Student: The target is medium-chain acyl-CoA ligase from Archaea, possibly one domain of it, with this sequence: MPDGRIRILDRVDDTIKSGGEWIPSSILESIIVDTTTVANAAVLGKPDDEWGEGPVAAVTPVDDTFEKESVYDQLTKAVEKGQINDWWIPDEIFTLDELPLTSTSKIQKETLRERLDLKHS
The starting binder, a minibinder of 68 residues, reads: SPDIEEYLNDPNFVRYYLLYHRREYGGDPAKLAAFLKRILREYGPRMSPKVRYGTYKMIRILERKIAQ

Modelled complex:
């Protein structure tokens, strides 16, 4: 039955390693974008002295009614449903006017990481 | 009363307390936050790293709701 476990992980360039375990950024992004006031989202690893990395999120709001609390409410519901682990919840949510995209509309996470100052410093 | 020490390494620790406190206290974020802060202070060094991290994150979320 566990057929999809390893082959899916071949796309791990967007995963976050925290506390010796992998956090799938795409699952978090999907849940965050389900928030009705969120237009787009990217989840990134941020250096952390204790964990190696911790997840953070960058979101673009649909409009000025957006509140970060709505994203945390969506994530908390996902924890309650057993869809994600509680330690996967982003440590920070950054609100941006836009996310950097490639010519194929893929999010440029390395550019975003630099913009948010998420490198070791 | 439930034995907190049985849950210190359970990855579902915070999930159980979220569900319990919502049902028992109507989702009062101040009461749950105060409880989790006490648990983290008293039992934090004995918690597994994942449980401690999740507890800390949930406290931060609840405190944002209190500040509203």
């Amino acid at each position: 039955m566990p057929d999809g476990r390893i082959r899916i992980l071949d796309r791990v360039d967007d995963t976050i390693k925290s506390g010796g375990e992998w956090i799938p950024s795409s699952i978090l992004e999907s849940i965050i974008v389900d928030t009705t006031t969120v237009a787009n989202a990217a989840v990134l690893g941020k250096p952390d002295d204790e964990w190696g990395e911790g997840p953070v999120a960058a979101v673009t709001p649909v409009d000025d009614t957006f509140e970060k609390e709505s994203v945390y409410d969506q994530l908390t519901k996902a924890v309650e449903k057993g869809q994600i682990n509680d330690w996967w919840i982003p440590d920070e949510i950054f609100t941006l006017d836009e996310l950097p995209l490639t010519s194929t509309s893929k999010i440029q996470k390395e550019t975003l990481r630099e913009r948010l100052d998420l490198k070791h410093s | 009363s439930p034995d907190i020490e049985e849950y210190l390494n359970d990855p579902n620790f915070v999930r159980y307390y979220l569900l319990y406190h919502r049902r028992e206290y109507g989702g009062d974020p101040a009461k749950l936050a105060a409880f989790l802060k006490r648990i983290l202070r008293e039992y934090g060094p004995r918690m597994s790293p994942k449980v401690r991290y999740g507890t800390y994150k949930m406290i931060r979320i609840l405190e944002r709701k209190i500040a509203q």
Every structure and every outcome discussed here is a model's prediction, not a laboratory measurement. The first step is P49K, in the binder's helix 4. What did P49 do, and what does the lysine change?

Tutor: For the starting design the model settles on no reliable placement against the target, so P49 has no contacts we can trust. P49K is predicted to improve binding, plainly, and it becomes the working design. K49 now rests against the target's E50 and W51. A likely reason is that a long, positively charged side chain suits a spot beside an acidic residue better than a proline does.

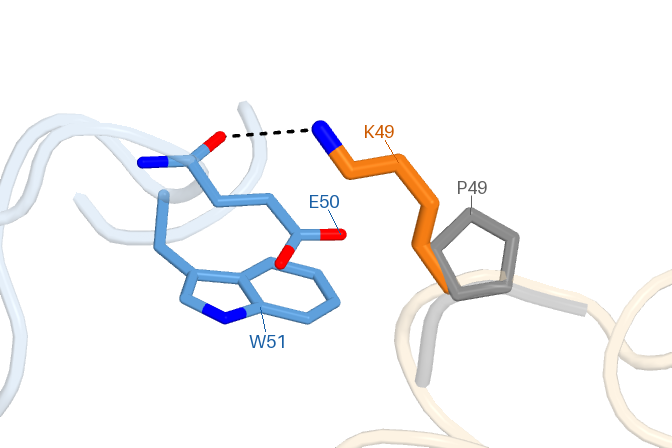
Close-up of P49K, with the old side chain in gray, the new one in orange and the target's E50 and W51 in blue. Dashes in these pictures mark polar contacts in a single prediction; some don't hold up in repeat predictions, and the text doesn't count them.

Student: The next step joins three substitutions, V14I+R15L+K50L. The first two sit in helix 2 and the third in helix 4. What were the old residues touching?

Tutor: V14 lies against the target's D86. R15 hydrogen-bonds to the backbone of the target's V79 and E80 and also contacts G82. K50 forms a salt bridge with the target's E21 and lies against W87. Predicted binding is greatly reduced, so the working design stays as it was. The variant has no dependable pose, so its new contacts can't be read. Two positive charges are lost here, one of them paired with E21, which probably hurts, but the three substitutions can't be separated.

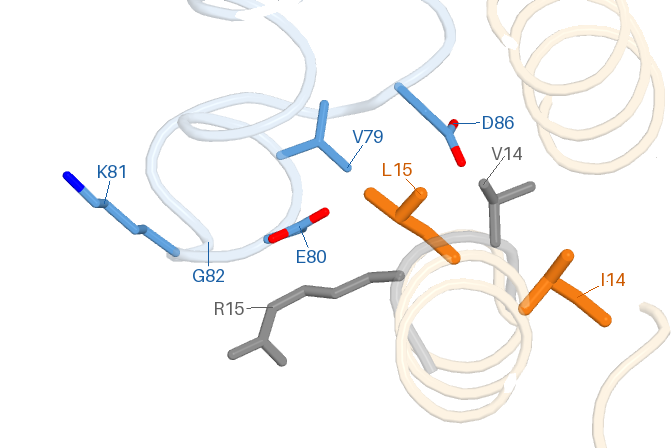
Close-up of V14I and R15L, laid onto the earlier design's pose, with the target's V79, E80, K81, G82 and D86.

Student: Now a single substitution in helix 4, Y53F. What is Y53's role?

Tutor: It lies against the target's W51, W87 and D91, and it hydrogen-bonds to D91. Y53F is expected to be a much weaker binder and is not kept. The model no longer gives a trustworthy pose. Phenylalanine is still aromatic but lacks the hydroxyl, so the likely loss is the polar contact.

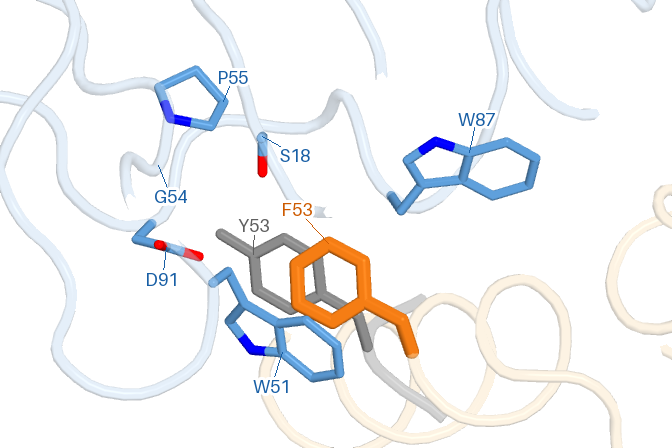
Close-up of Y53F, with the target's S18, W51, G54, P55, W87 and D91.

Student: R15K comes next, back in helix 2. The positive charge stays. Is that enough?

Tutor: In the working design R15 still hydrogen-bonds to the backbone of the target's V79 and E80 and nestles against V79, E80 and G82. The swap to lysine is predicted to weaken binding by a large margin, and the working design is unchanged. No clear pose emerges for the variant. Since the charge is kept, it seems that charge alone doesn't do the job; lysine has fewer groups for hydrogen bonding than arginine.

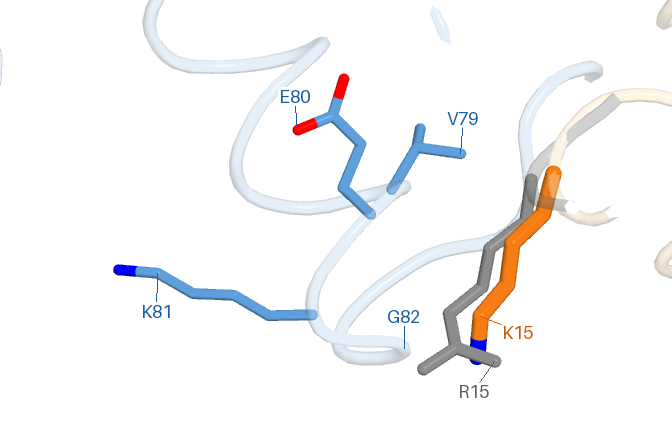
Close-up of R15K, with the target's V79, E80, K81 and G82.

Student: The following step is R15V+K50R. We know R15's contacts; does K50 still have its own?

Tutor: Yes, K50 keeps its salt bridge with the target's E21 and its contact with W87. The pair is predicted to impair binding, plainly though not drastically, and it is dropped. The model can't place this variant confidently either. Valine gives up both the charge and the hydrogen bonds of R15, which may account for part of the loss. What K50R does by itself stays open.

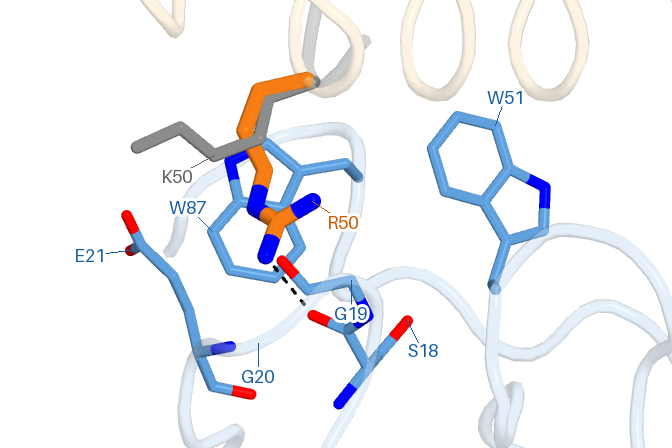
Close-up of K50R, with the target's S18, G19, G20, E21, W51 and W87.

Student: Then three together: R22E in helix 2, with K57R and I61L in helix 4. What do those positions hold?

Tutor: R22 forms a salt bridge with the target's E80. K57 hydrogen-bonds to the backbone of the target's W87 and I89, lies against both, and pairs with D91. I61 sits against Y72 and I89. Predicted binding is reduced by a wide margin, and the working design stands. The variant's pose is unreliable. R22E puts a negative charge where a positive one faced E80, so repulsion is a reasonable suspicion, but nothing here isolates it from the other two.

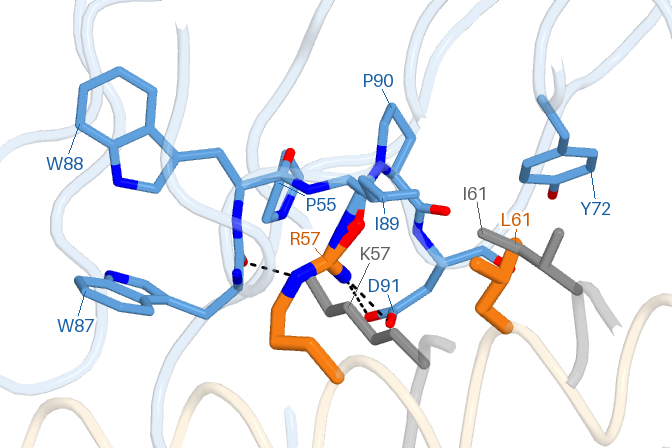
Close-up of K57R and I61L, with the target's P55, Y72, W87, W88, I89, P90 and D91.

Student: The next step is N12D+R22S. N12 is in a loop; does it reach the target?

Tutor: N12 makes no lasting contact with the target, while R22 has its salt bridge with E80. Together the two substitutions are predicted to diminish binding strongly, so neither is adopted. Again there is no pose to lean on. Serine is short and uncharged and can't replace the salt bridge, which probably matters, though N12D can't be cleared on this evidence.

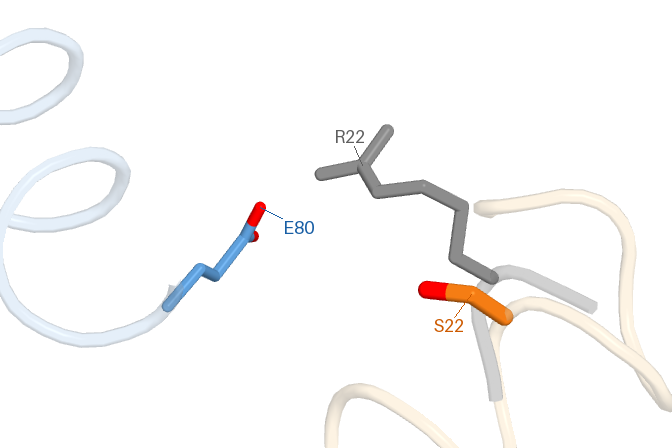
Close-up of R22S, laid onto the earlier design's pose, with the target's E80.

Student: K57V is tried alone, in helix 4. What is at stake?

Tutor: The hydrogen bonds to the backbone of the target's W87 and I89, the contact with both residues, and the salt bridge with D91. The valine variant is expected to be a far weaker binder, and the working design doesn't change. Its placement on the target is no longer clear. Valine has neither charge nor any side-chain group that can hydrogen-bond, so it can't stand in for the lysine.

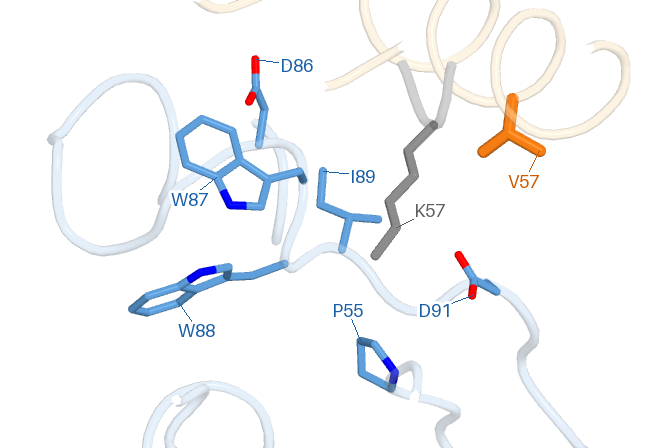
Close-up of K57V, with the target's P55, D86, W87, W88, I89 and D91.

Student: Next is R22Q+I61V, one substitution in helix 2 and one in helix 4. Both look mild. What do they replace?

Tutor: They replace the arginine paired with the target's E80 and the isoleucine resting on Y72 and I89. Predicted binding is reduced, a plain loss, and the step is set aside. The model offers no firm pose. Glutamine is polar but uncharged, and valine is smaller than isoleucine, so either could contribute.

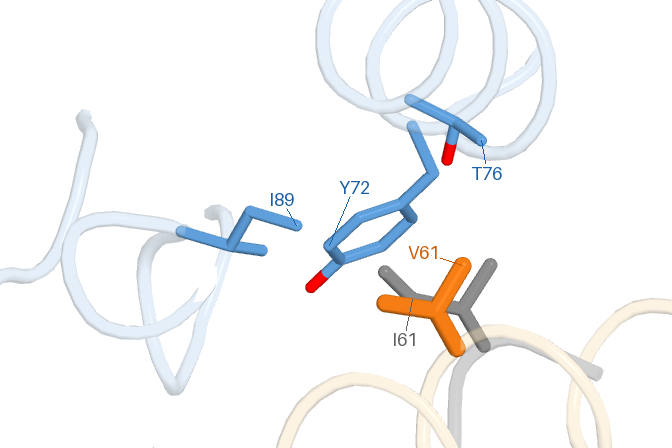
Close-up of I61V, with the target's Y72, T76 and I89.

Student: Position 53 comes up again, this time as Y53R. What does the tyrosine have to lose?

Tutor: Its contacts with the target's W51, W87 and D91, and its hydrogen bond to D91. Y53R is predicted to strengthen binding, a plain gain, and it joins the working design. R53 hydrogen-bonds to the target's S18 and still lies against W51 and W87. Elsewhere, the binder's R52 loses a salt bridge with the target's E50. Arginine is long and rich in hydrogen-bonding groups, so it can probably serve a polar partner and the tryptophans at once.

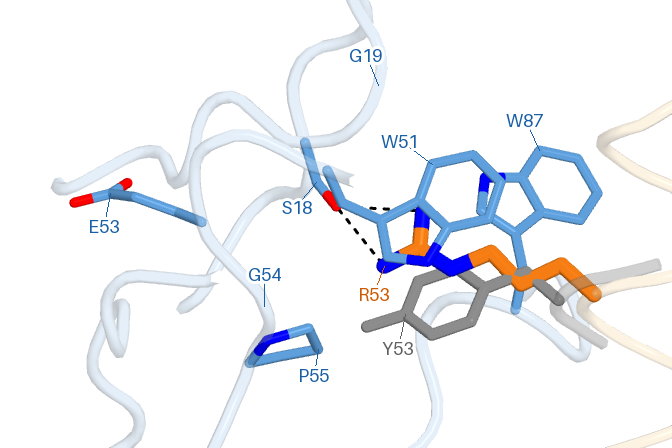
Close-up of Y53R, with the target's S18, G19, W51, E53, G54, P55 and W87.

Student: The next step is N12D+V51I, one in a loop and one in helix 4. Do the old residues touch the target?

Tutor: Neither has a stable contact there. The pair is predicted to boost binding, again plainly, and both substitutions are carried forward. D12 and I51 don't contact the target either. The differences lie elsewhere: the binder's K49 now touches and pairs with the target's E50, and R64 forms a salt bridge with E69. Why these substitutions would bring that about, the contacts don't say, and the credit can't be divided.

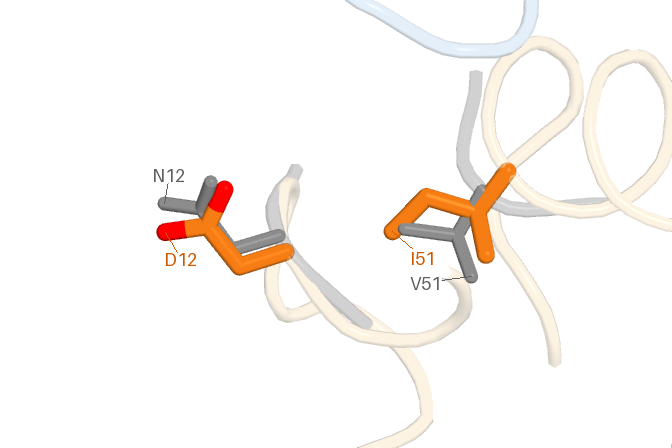
Close-up of N12D and V51I, with no target residue near enough to be drawn.

Student: Now D3F+Y17I+L36F, spread over helices 1, 2 and 3. Are any of these at the interface?

Tutor: None of the three old residues has a steady hold on the target. The combination is expected to be a stronger binder, by a plain step, and it becomes the working design. The new residues don't reach the target either. P11 even loses its contact with the target's W87, and K49 loses its salt bridge with E50. The contacts therefore don't explain the gain, and no one substitution can claim it.

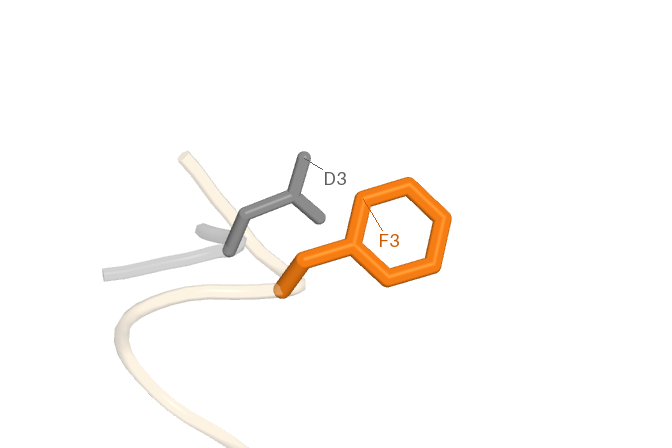
Close-up of D3F, with no target residue near enough to be drawn.

Student: R22N puts a single substitution at position 22 in helix 2. Is the salt bridge still there to lose?

Tutor: Yes, R22 still pairs with the target's E80. R22N is predicted to impair binding, a plain drop, and is not kept. This time the pose is clear: N22 hydrogen-bonds to E80. K49 regains its salt bridge with the target's E50 and K50 touches W51, yet the variant still falls short. Asparagine is shorter and neutral, so its hydrogen bond is probably a poor substitute for a charged pair.

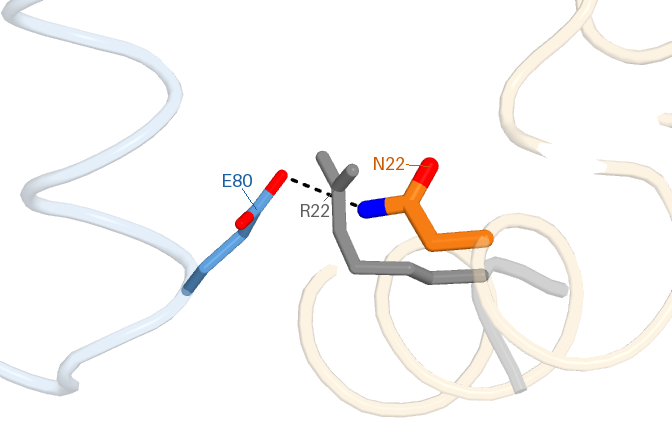
Close-up of R22N, with the target's E80.

Student: R64M swaps a charged residue in helix 4 for a greasy one. What does R64 touch now?

Tutor: It lies against the target's Y72. Predicted binding is essentially unchanged, so the substitution isn't carried forward. M64 sits against Y72 and E69. Contact with an aromatic ring doesn't need a charge, which may be why methionine does about as well.

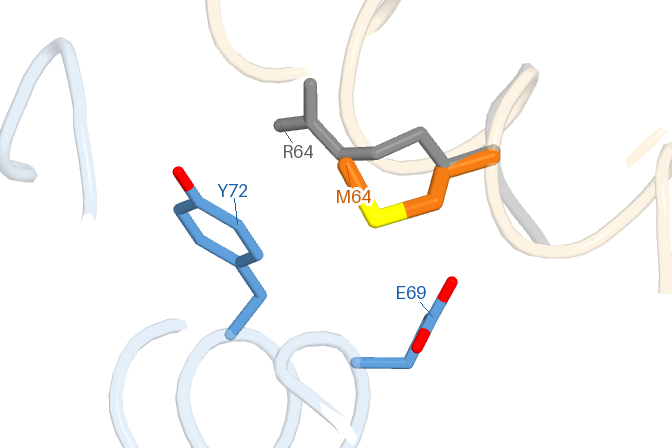
Close-up of R64M, with the target's E69 and Y72.

Student: P11F places a large aromatic in the loop before helix 2. What does the proline do?

Tutor: It only grazes the target's D86 and W87. P11F is predicted to weaken binding severely, and the working design stays put. F11 actually rests more fully on the target, against N85 and W87. The contacts don't account for the loss, and they show that added aromatic contact is no guarantee of a better prediction.

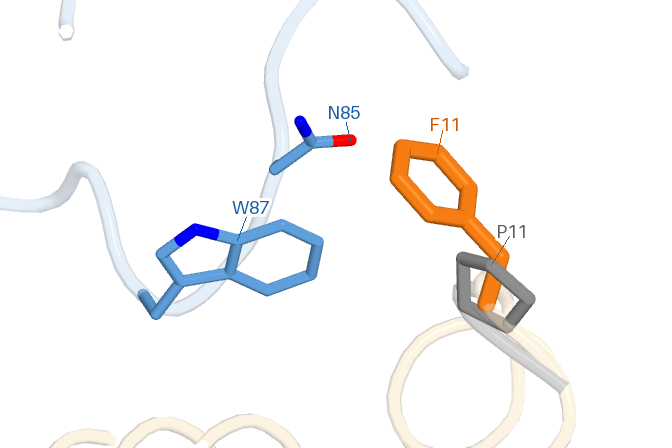
Close-up of P11F, with the target's N85 and W87.

Student: R60N is in helix 4. Does R60 matter?

Tutor: Its contact is marginal, a light touch on the target's D91. Even so, predicted binding is reduced, plainly, and the arginine stays. N60 has no lasting contact, although K49 regains its salt bridge with the target's E50. Losing a positive charge near an aspartate is a plausible cause.

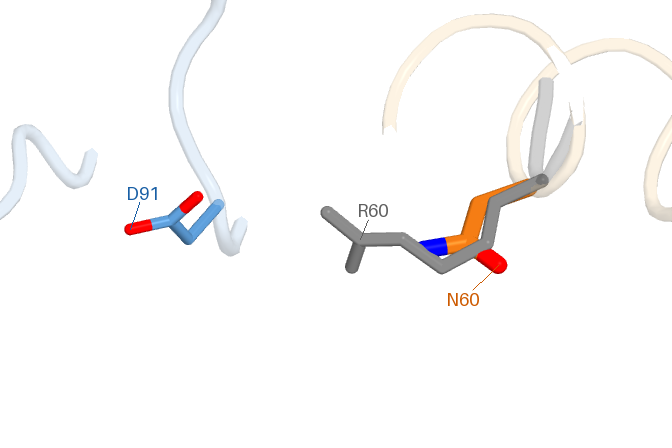
Close-up of R60N, with the target's D91.

Student: V14K, in helix 2, sets a lysine beside an acidic residue. What is V14 touching?

Tutor: It lies against the target's D86. The lysine variant is predicted to diminish binding by a large amount, so it is dropped. Yet K14 keeps that contact and adds a salt bridge with D86. Elsewhere I51 reaches W87, R53 pairs with D91, and M58 touches D86. On contacts alone this looks richer, so they don't explain the result.

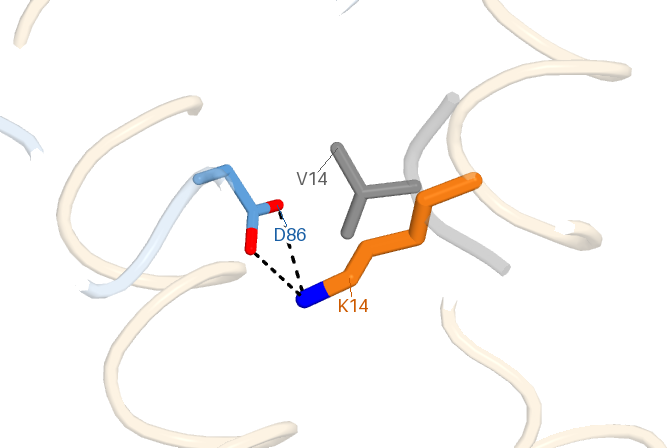
Close-up of V14K, with the target's D86.

Student: And R22I+R53L+R64K, one in helix 2 and two in helix 4?

Tutor: R22 pairs with the target's E80, R53 hydrogen-bonds to S18 and lies against W51 and W87, and R64 rests on Y72. The triple is expected to be a much weaker binder, and the working design remains. It has no reliable pose. Isoleucine can't pair with E80, and leucine can't hydrogen-bond through its side chain to S18; either could be to blame, and the step doesn't separate them.

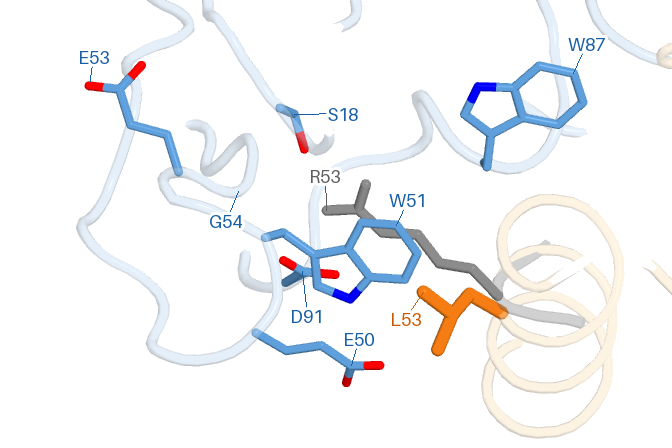
Close-up of R53L, laid onto the earlier design's pose, with the target's S18, E50, W51, E53, G54, W87 and D91.

Student: So which design comes out on top?

Tutor: The one that took in D3F+Y17I+L36F, on top of P49K, Y53R and N12D+V51I. It is predicted to bind far better than the starting design, and its modelled interface is confident. Its sequence is: SPFIEEYLNDPDFVRYILLYHRREYGGDPAKLAAFFKRILREYGPRMSKKIRRGTYKMIRILERKIAQ

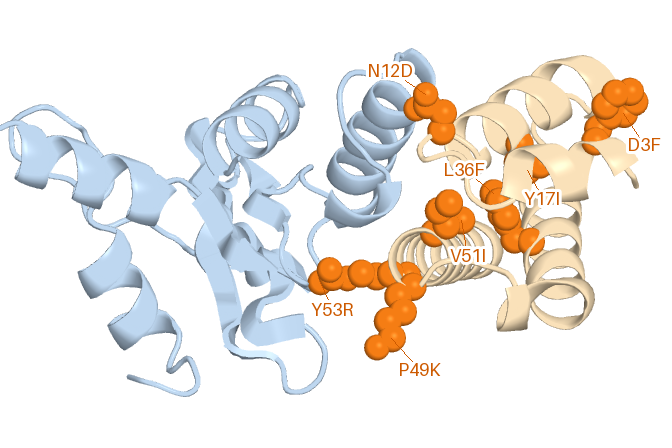
The whole final complex, with the target in pale blue, the binder in pale orange and the side chains that differ from the start as orange spheres.

Student: What does this target want from a binder?

Tutor: The predictions favor two binder helices, 2 and 4, carrying well-placed positive charge to an acidic surface that also has exposed aromatic residues.

In helix 2, they favor arginine at 15, for the backbone of the target's E80; lysine alone was not enough. They also favor arginine at 22, for the salt bridge with E80. Asparagine alone was worse there, and every combination that replaced R22 lost too. V14 is best left alone: lysine did badly despite its new salt bridge.

In helix 4, lysine at 57 looks central, reaching the backbone of W87 and I89 and pairing with D91; valine fails there. Position 53 wants a side chain that can both hydrogen-bond and lie against W51 and W87. Arginine does better than tyrosine, and phenylalanine much worse. Lysine at 49 beats proline, and arginine at 60 beats asparagine. Position 64 tolerates methionine as well as arginine.

Some positions are less certain. K50, paired with E21, and I61, against Y72 and I89, were changed only alongside other residues, so keeping them is the cautious choice. L18, M58 and K65 also touch the target in the final model, but were never varied.

What to avoid, then, is removing or reversing the positive charges that face E80 and D91, taking the polar group from position 53, or putting a bulky aromatic at 11. Nor should contacts be counted as proof: two losing substitutions gained them, and two winning steps changed residues that never touch the target.